Mutating a nanobody against the globin domain of Yersinia pestis flavohemoprotein

Target globin domain: MLDTQTIAIVKSTIPLLAATGPKLTAHFYERMFKHHPELKNIFNMSNQSSGDQREALFNAICAYATNIENLAALLPTVERIAQKHTSLNIQPEHYPIVGEHLIATLDELFSPGQAVLDAWAKAYGVLADVFIQRES

Starting nanobody, numbered sequentially like the target: QVQLVESGGGLVRTGGSLRLSCAASGSVSSDDIMKWYRQAPGLQREWIATILDKDTIIYASSVEGRFTGSRENEETVYLYLNNLEPEDTAVYYCEVRLSDTDRSYWGQGTQVTVSS

Predicted complex (target, then binder):
């Protein structure tokens, strides 16, 4: 479980996330695929525009930040995403890569300071562990 | 190797406006992230804006609505400072972060002084 200080820091970023919108996840995907071109086949939807994928991920990030204190409220969403990850053959080693580029994206867009980056790294780690457990 | 030069600072009265510019020399592309910061005397450097591309500019809450960024081309960005107040007095810096190397380069800054 996340400590109170980490929760407060993550929630403090919600207004900045809202102001940025799906451009945040556009930068995330661009960065990740530049460093890991092999992941394009796994994460890139051949039948959907990249805009839809960016918006869906952005909404998921905001929902997580908003509900970080009450993961029970997110269980239906977590189950739906885990089923999709299984169908896409997402592996446990993919989660550290995603985390790295999420944190780098926050740093590159906002320069929020190490305390904020550390808080998001912890929050992401908890979520990643939940997905890895559900997908095993 | 990249060098950055800020300009456009000066003395202005409360309520006034200035346009700052940052010119990069060297290999800078449209994928490179350019940012504006400021540092008032005795304070830590404060991030104020990120200019990701011509259409995407992100502002710190302290300046949103008053400052406007723009990117003229790959090497040049502007920061329009409007409705200036004395607390906006600072040295303003630009930074470029190269997307292919993650290396950052900084300018030496331009002074903005807002008088009452």
């Amino acid at each position: 479980m996340l400590d109170t200080q980490t929760i407060a820091i993550v929630k403090s970023t919600i207004p900045l996330l809202a102001a940025t919108g799906p451009k945040l996840t556009a930068h995330f995907y661009e960065r990740m695929f530049k460093h890991h071109p092999e992941l394009k086949n796994i994460f890139n939807m051949s039948n959907q525009s990249s805009g839809d994928q960016r918006e869906a991920l952005f909404n998921a990030i905001c929902a997580y930040a908003t509900n970080i204190e009450n993961l029970a409220a997110l269980l239906p969403t977590v189950e739906r995403i885990a089923q999709k990850h299984t169908s896409l053959n997402i592996q446990p080693e993919h989660y550290p890569i995603v985390g790295e580029h999420l944190i780098a994206t926050l740093d590159e867009l906002f320069s929020p300071g190490q305390a904020v980056l550390d808080a998001w790294a912890k929050a992401y780690g908890v979520l990643a562990d939940v997905f890895i457990q559900r997908e095993s | 190797q990249v060098q950055l030069v800020e300009s456009g600072g000066g003395l202005v009265r409360t309520g006034g406006s200035l346009r700052l510019s940052c010119a990069a020399s060297g290999s800078v592309s449209s994928d490179d992230i350019m940012k504006w910061y400021r540092q008032a005397p005795g304070l830590q450097r404060e991030w104020i804006a990120t200019i990701l591309d011509k259409d995407t500019i992100i502002y710190a809450s302290s300046v949103e609505g008053r400052f406007t960024g723009s990117r003229e081309n790959e090497e040049t960005v502007y920061l329009y400072l409007n409705n200036l107040e004395p607390e906006d007095t600072a040295v303003y810096y630009c930074e470029v972060r190269l997307s292919d190397t993650d290396r950052s380069y900084w300018g030496q800054g331009t002074q903005v002084t807002v008088s009452s």

All structures and outcomes described here were computed, and none was measured in an experiment.

Round 1. With T56E/R97N, the binder was expected to bind less tightly than the starting design, which remained the incumbent. Its T56 in CDR2 had rested against target K23, and R97 in CDR3 had formed salt bridges with target D107 and E108. Asparagine lacks that charge, but the variant could not be placed reliably, and neither mutation could be blamed alone.

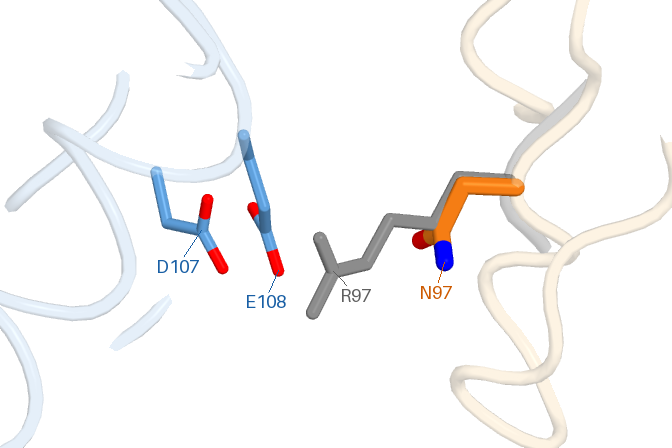
R97N near target D107 and E108, with the old side chain gray, the new one orange and target residues blue. Each close-up shows one of several predicted models, with close polar atoms joined by dashes; the description keeps to bonds found in a majority of the models.

Round 2. The binder was changed by L52A/T56I, and predicted binding weakened. In CDR2, L52 had lain against target L109, and T56 against target K23. Alanine may have left too little hydrophobic surface, although the modelled complex was too uncertain to show this.

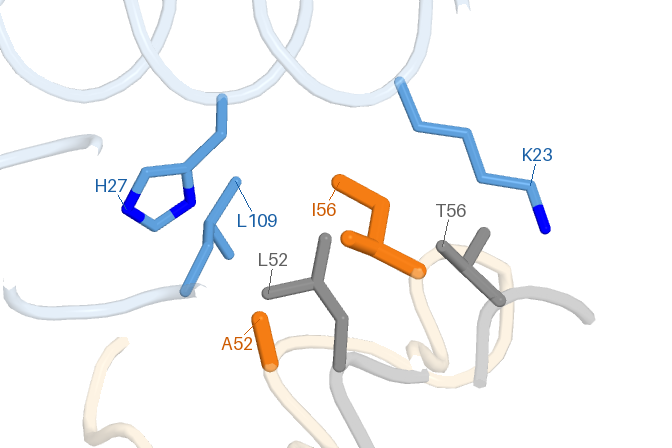
L52A/T56I beside target K23, H27 and L109.

Round 3. Once T50V was introduced, the binder was predicted to hold the target far more loosely. T50 in CDR2 had touched target L109 and hydrogen-bonded to its backbone. No dependable structure emerged, but valine is roughly threonine's shape without the hydroxyl, which suggested that the hydrogen bond mattered.

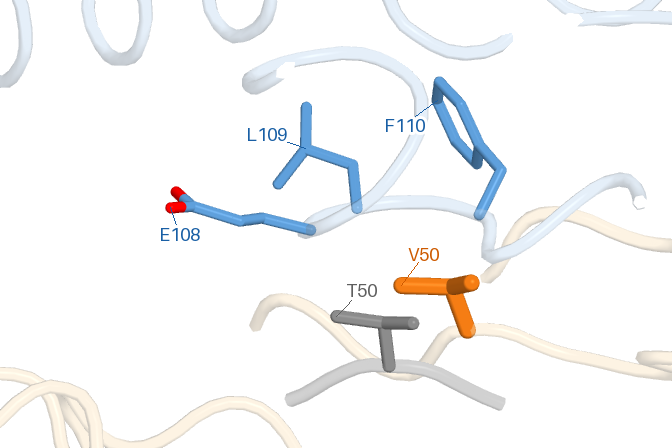
T50V beside target E108, L109 and F110.

Round 4. For K35H/T56Q, the computed interface bound much worse. Binder T56 had contacted target K23, while K35 in CDR1 had hydrogen-bonded to target S111 and the backbone of D107 and E108. Histidine, shorter and mostly neutral, probably could not replace lysine there, though the paired change and an unresolved binding mode left this open.

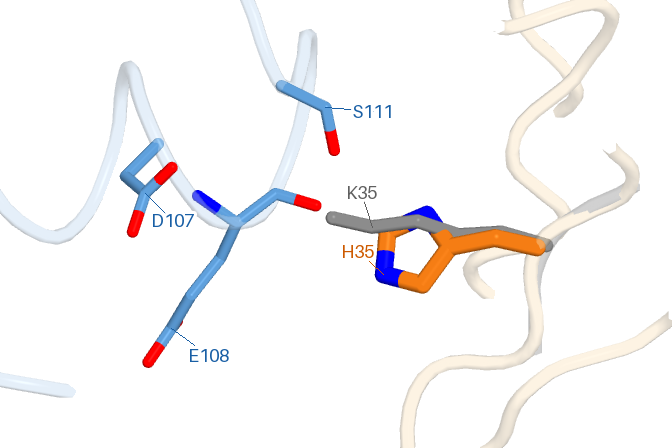
K35H near target D107, E108 and S111, with the variant laid onto the earlier design's pose.

Round 5. The sequence containing D102K was predicted to bind more loosely. D102 in CDR3 had formed a salt bridge with target R31 while sitting near the like-charged target E108. The variant's position was uncertain, but repulsion from R31 plausibly outweighed any attraction to E108.

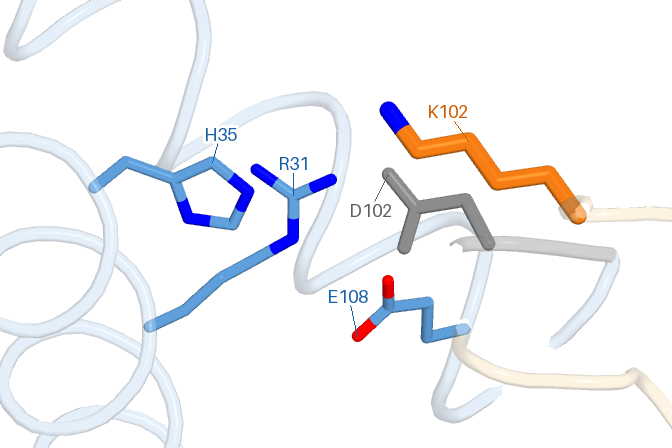
D102K near target R31, H35 and E108.

Round 6. With T56S/S99N, the binder was expected to bind about as tightly as before, so the incumbent stayed. Serine at 56 still touched target K23. In CDR3, S99 had hydrogen-bonded to target K34, and N99 did so through a backbone bond. These small polar replacements largely preserved the contacts, although binder R97 now lay near the like-charged target R31.

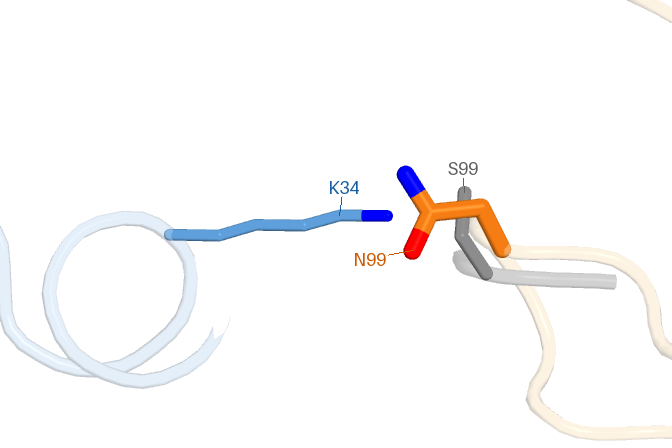
S99N beside target K34.

Round 7. The mutations L52Y/I58V impaired predicted binding. Binder L52 had met target L109, and I58, also in CDR2, had nestled against target T20, L109 and F110. Enlarging one side chain and shortening the other may have spoiled the hydrophobic fit, but no trustworthy complex was obtained.

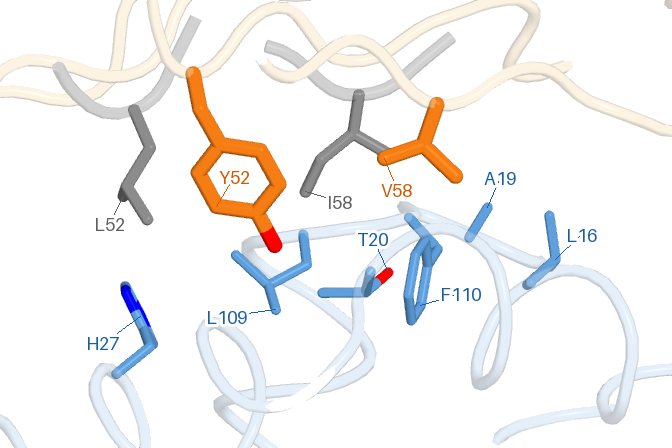
L52Y/I58V near target T20, L109 and F110.

Round 8. Once D102E was introduced, the binder was predicted to bind far more tightly, and this variant became the incumbent. Glutamate kept the salt bridge to target R31, added one to target K34 and hydrogen-bonded to target H35. Its extra methylene apparently brought the same charge within reach of more of this basic patch. Binder D100 also gained a backbone hydrogen bond to K34. The improvement came even though binder I33 drew away from target H27 and E108, and binder K35 lost its bond to the target D107 backbone.

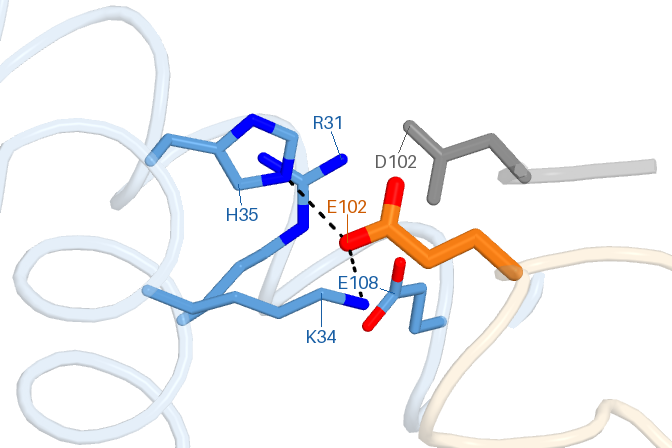
D102E among target R31, K34, H35 and E108.

Round 9. For I33T/Y59W, the modelled interface bound much worse. Before and after, CDR1 position 33 only grazed target H27 and E108, and CDR2 position 59 only grazed target L16, so these contacts explained little. Binder K35 regained contacts with target D107 and E108, but binder E102 lost its salt bridge to target K34, a possible indirect cause.

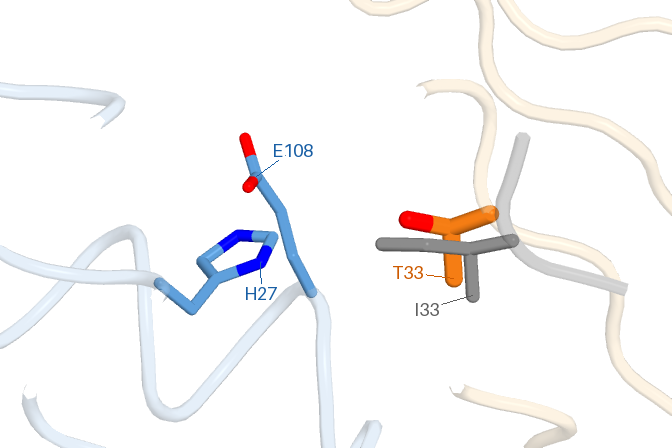
I33T near target H27 and E108.

Round 10. The sequence containing I33F/K35Y was predicted to bind far more loosely. Binder I33 had been marginal to the interface, whereas K35 had hydrogen-bonded to target S111 and the E108 backbone. As in round 4, a variant lacking this lysine could not be positioned with confidence, though the second mutation again clouded the cause.

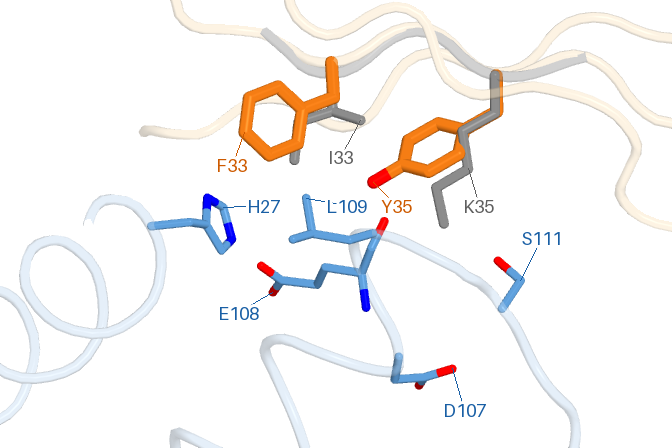
I33F/K35Y near target H27, E108 and S111, with the variant laid onto the earlier design's pose.

Round 11. With L52V, the binder was expected to bind less tightly. Leucine had rested on target L109, which the shorter valine hardly reached, and binder T56 lost a hydrogen bond it had been making to target K23. Renewed contacts from binder K35 to target D107 and E108 did not compensate. Leucine's length seemed to suit this site.

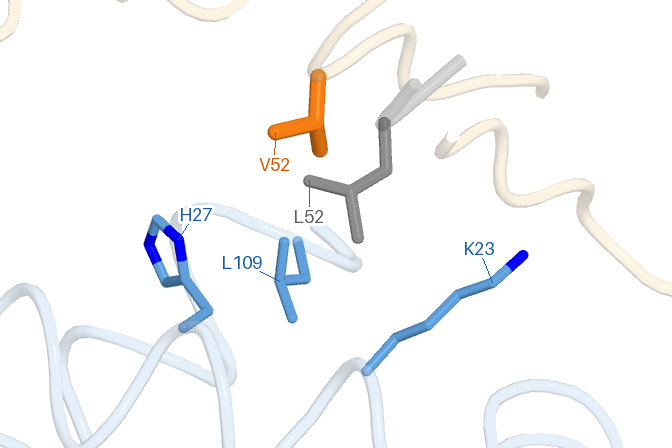
L52V near target K23, H27 and L109.

Round 12. The binder was changed by M34F/R97F, and predicted binding improved, making this the incumbent. CDR1 position 34 had no stable target contact in either form. F97 gave up arginine's salt bridge to target E108 but still lay against that residue, and it removed a positive charge near target R31. Binder E102 also settled against target K34 and H35. Relief of repulsion may have helped, but an internal effect of F34 could not be excluded.

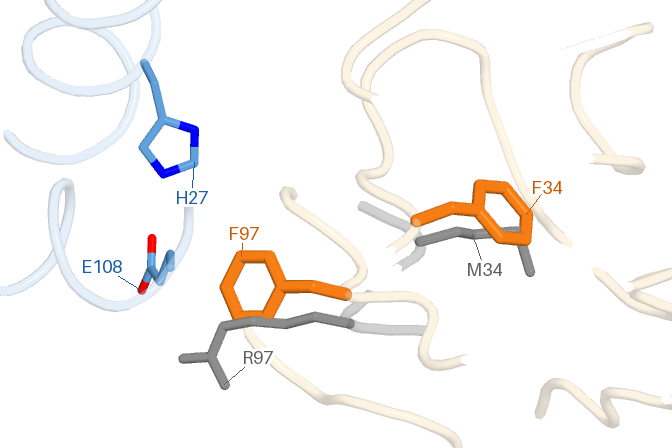
M34F/R97F near target H27 and E108.

Round 13. Once T101S was introduced, predicted binding was about the same, and the mutation was not kept. T101 in CDR3 had only brushed target K34, and serine made no lasting contact. The lost methyl group apparently contributed little.

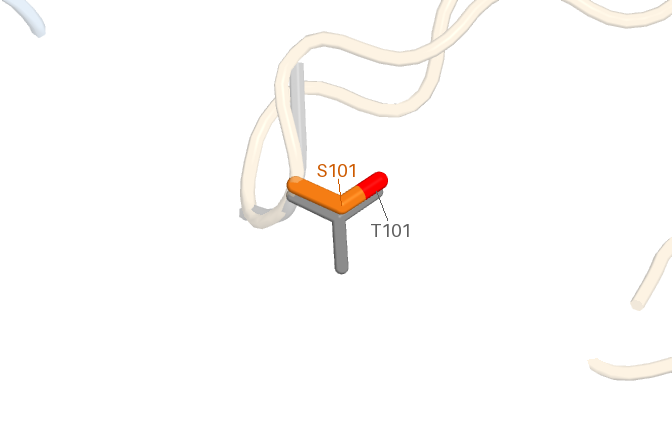
T101S, with no target residue close enough to be drawn.

Round 14. For K35H/F97H, the computed interface bound much worse, and no convincing arrangement was found. The mutations replaced the binder lysine bonded to target S111 and the E108 backbone, along with the phenyl ring lying against E108. Either could have mattered, but the result matched the earlier variants lacking K35.

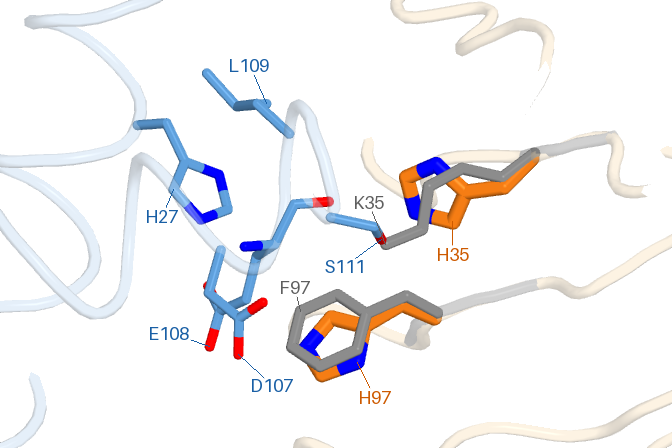
K35H/F97H near target D107, E108 and S111, with the variant laid onto the earlier design's pose.

Round 15. The sequence containing T56W was predicted to bind far more loosely. Binder T56 had both touched and hydrogen-bonded to target K23, whereas tryptophan only touched it. Since serine had been tolerated in round 6, the site appeared to prefer a small polar side chain to a bulky ring.

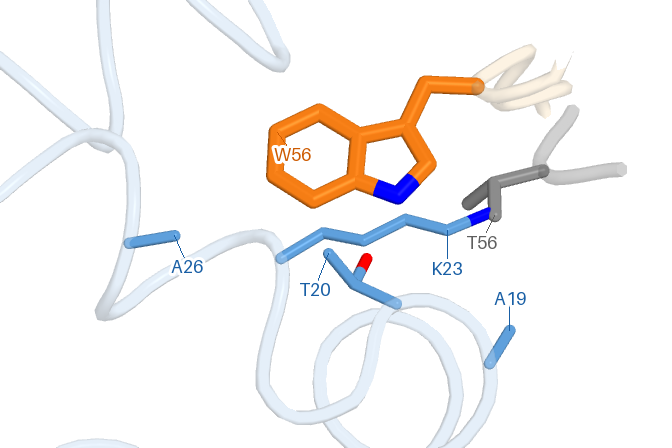
T56W near target A19, T20, K23 and A26.

Round 16. With L52N/T56S, the binder was expected to bind far less tightly. N52 lay against target K23 instead of target L109, and S56 touched K23 without threonine's hydrogen bond. The earlier tolerance of serine cast suspicion on the loss of hydrophobic leucine, although that tolerance had been seen in a different background.

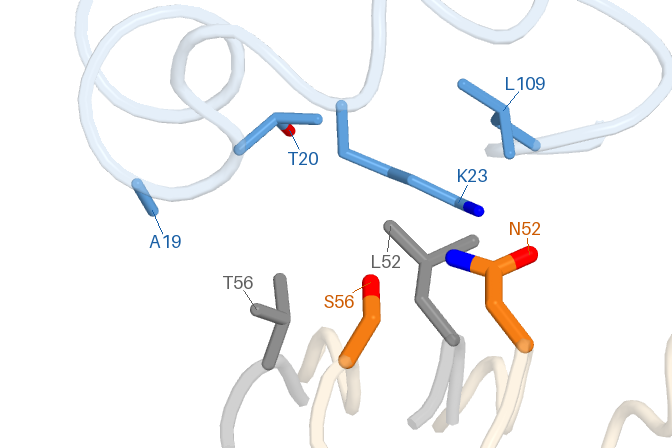
L52N/T56S near target K23 and L109.

Round 17. The mutations S29F/S99K enhanced predicted binding, and the variant became the incumbent. CDR1 position 29 had no persistent target contact before or after. K99 kept the backbone hydrogen bond to target K34 and added a salt bridge to target E30, while binder E102 lost some close contact with K34. The new charge pair was a plausible cause, though F29 might have contributed.

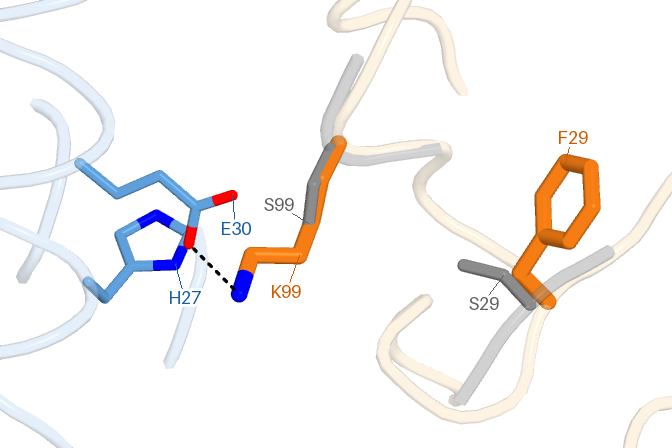
S29F/S99K near target H27 and E30.

Round 18. Once K99I was introduced, the binder was predicted to bind far more loosely, and lysine was retained. Isoleucine kept the backbone bond to target K34 but could not pair with target E30, and binder K35 lost a bond it had regained to the target D107 backbone. This supported a role for the charge at 99, although isoleucine's branched, nonpolar shape may also have hurt.

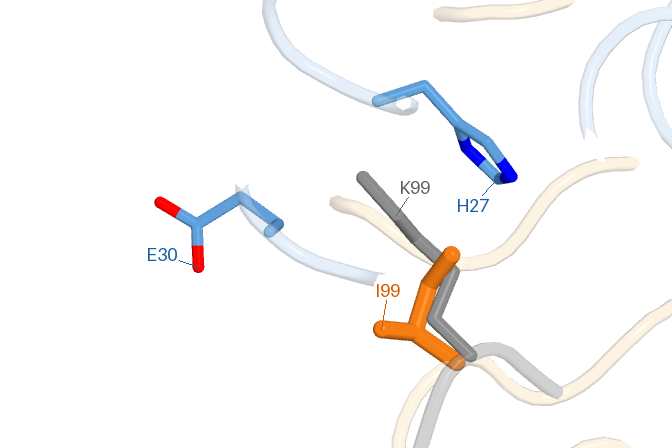
K99I near target H27 and E30.

The best design came from round 17. It carried S29F/M34F/R97F/S99K/D102E and was predicted to bind far more tightly than the start, with a confidently modelled interface.

Final nanobody: QVQLVESGGGLVRTGGSLRLSCAASGSVFSDDIFKWYRQAPGLQREWIATILDKDTIIYASSVEGRFTGSRENEETVYLYLNNLEPEDTAVYYCEVFLKDTERSYWGQGTQVTVSS

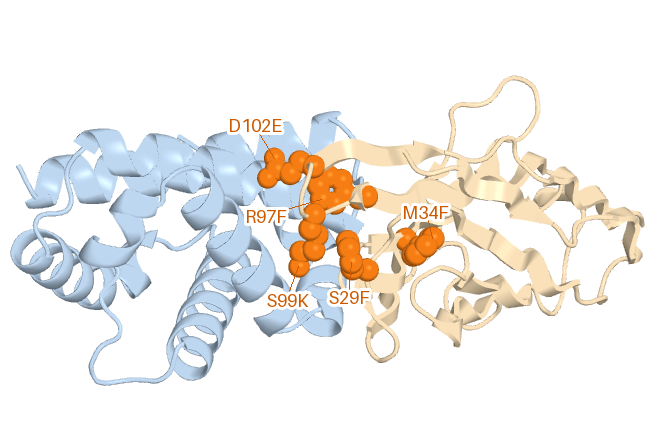
The whole final complex, with the target pale blue, the binder pale orange and side chains that differ from the start as orange spheres.

Against this target, the predictions favored matching charges in CDR3: a long acidic side chain at 102 for target R31, K34 and H35, and lysine at 99 for target E30. Phenylalanine at 97, tested together with F34, suited the spot against target E108. They also favored keeping binder K35 and T50, which hydrogen-bonded to the target backbone from D107 to L109, and a small hydroxyl side chain at 56 beside target K23.

Hydrophobic contact came from binder L52, which finally rested on target K23, and I58, on target A19, T20 and F110. Three unmutated binder residues also contributed: framework W47 lay against target L16, F110 and S111, framework Y37 hydrogen-bonded to S111, and D53 formed a salt bridge with K23. The predictions disfavored a positive charge at 102, isoleucine at 99, bulk at 56, a shorter side chain at 52, loss of the hydroxyl at 50, and every variant that replaced K35.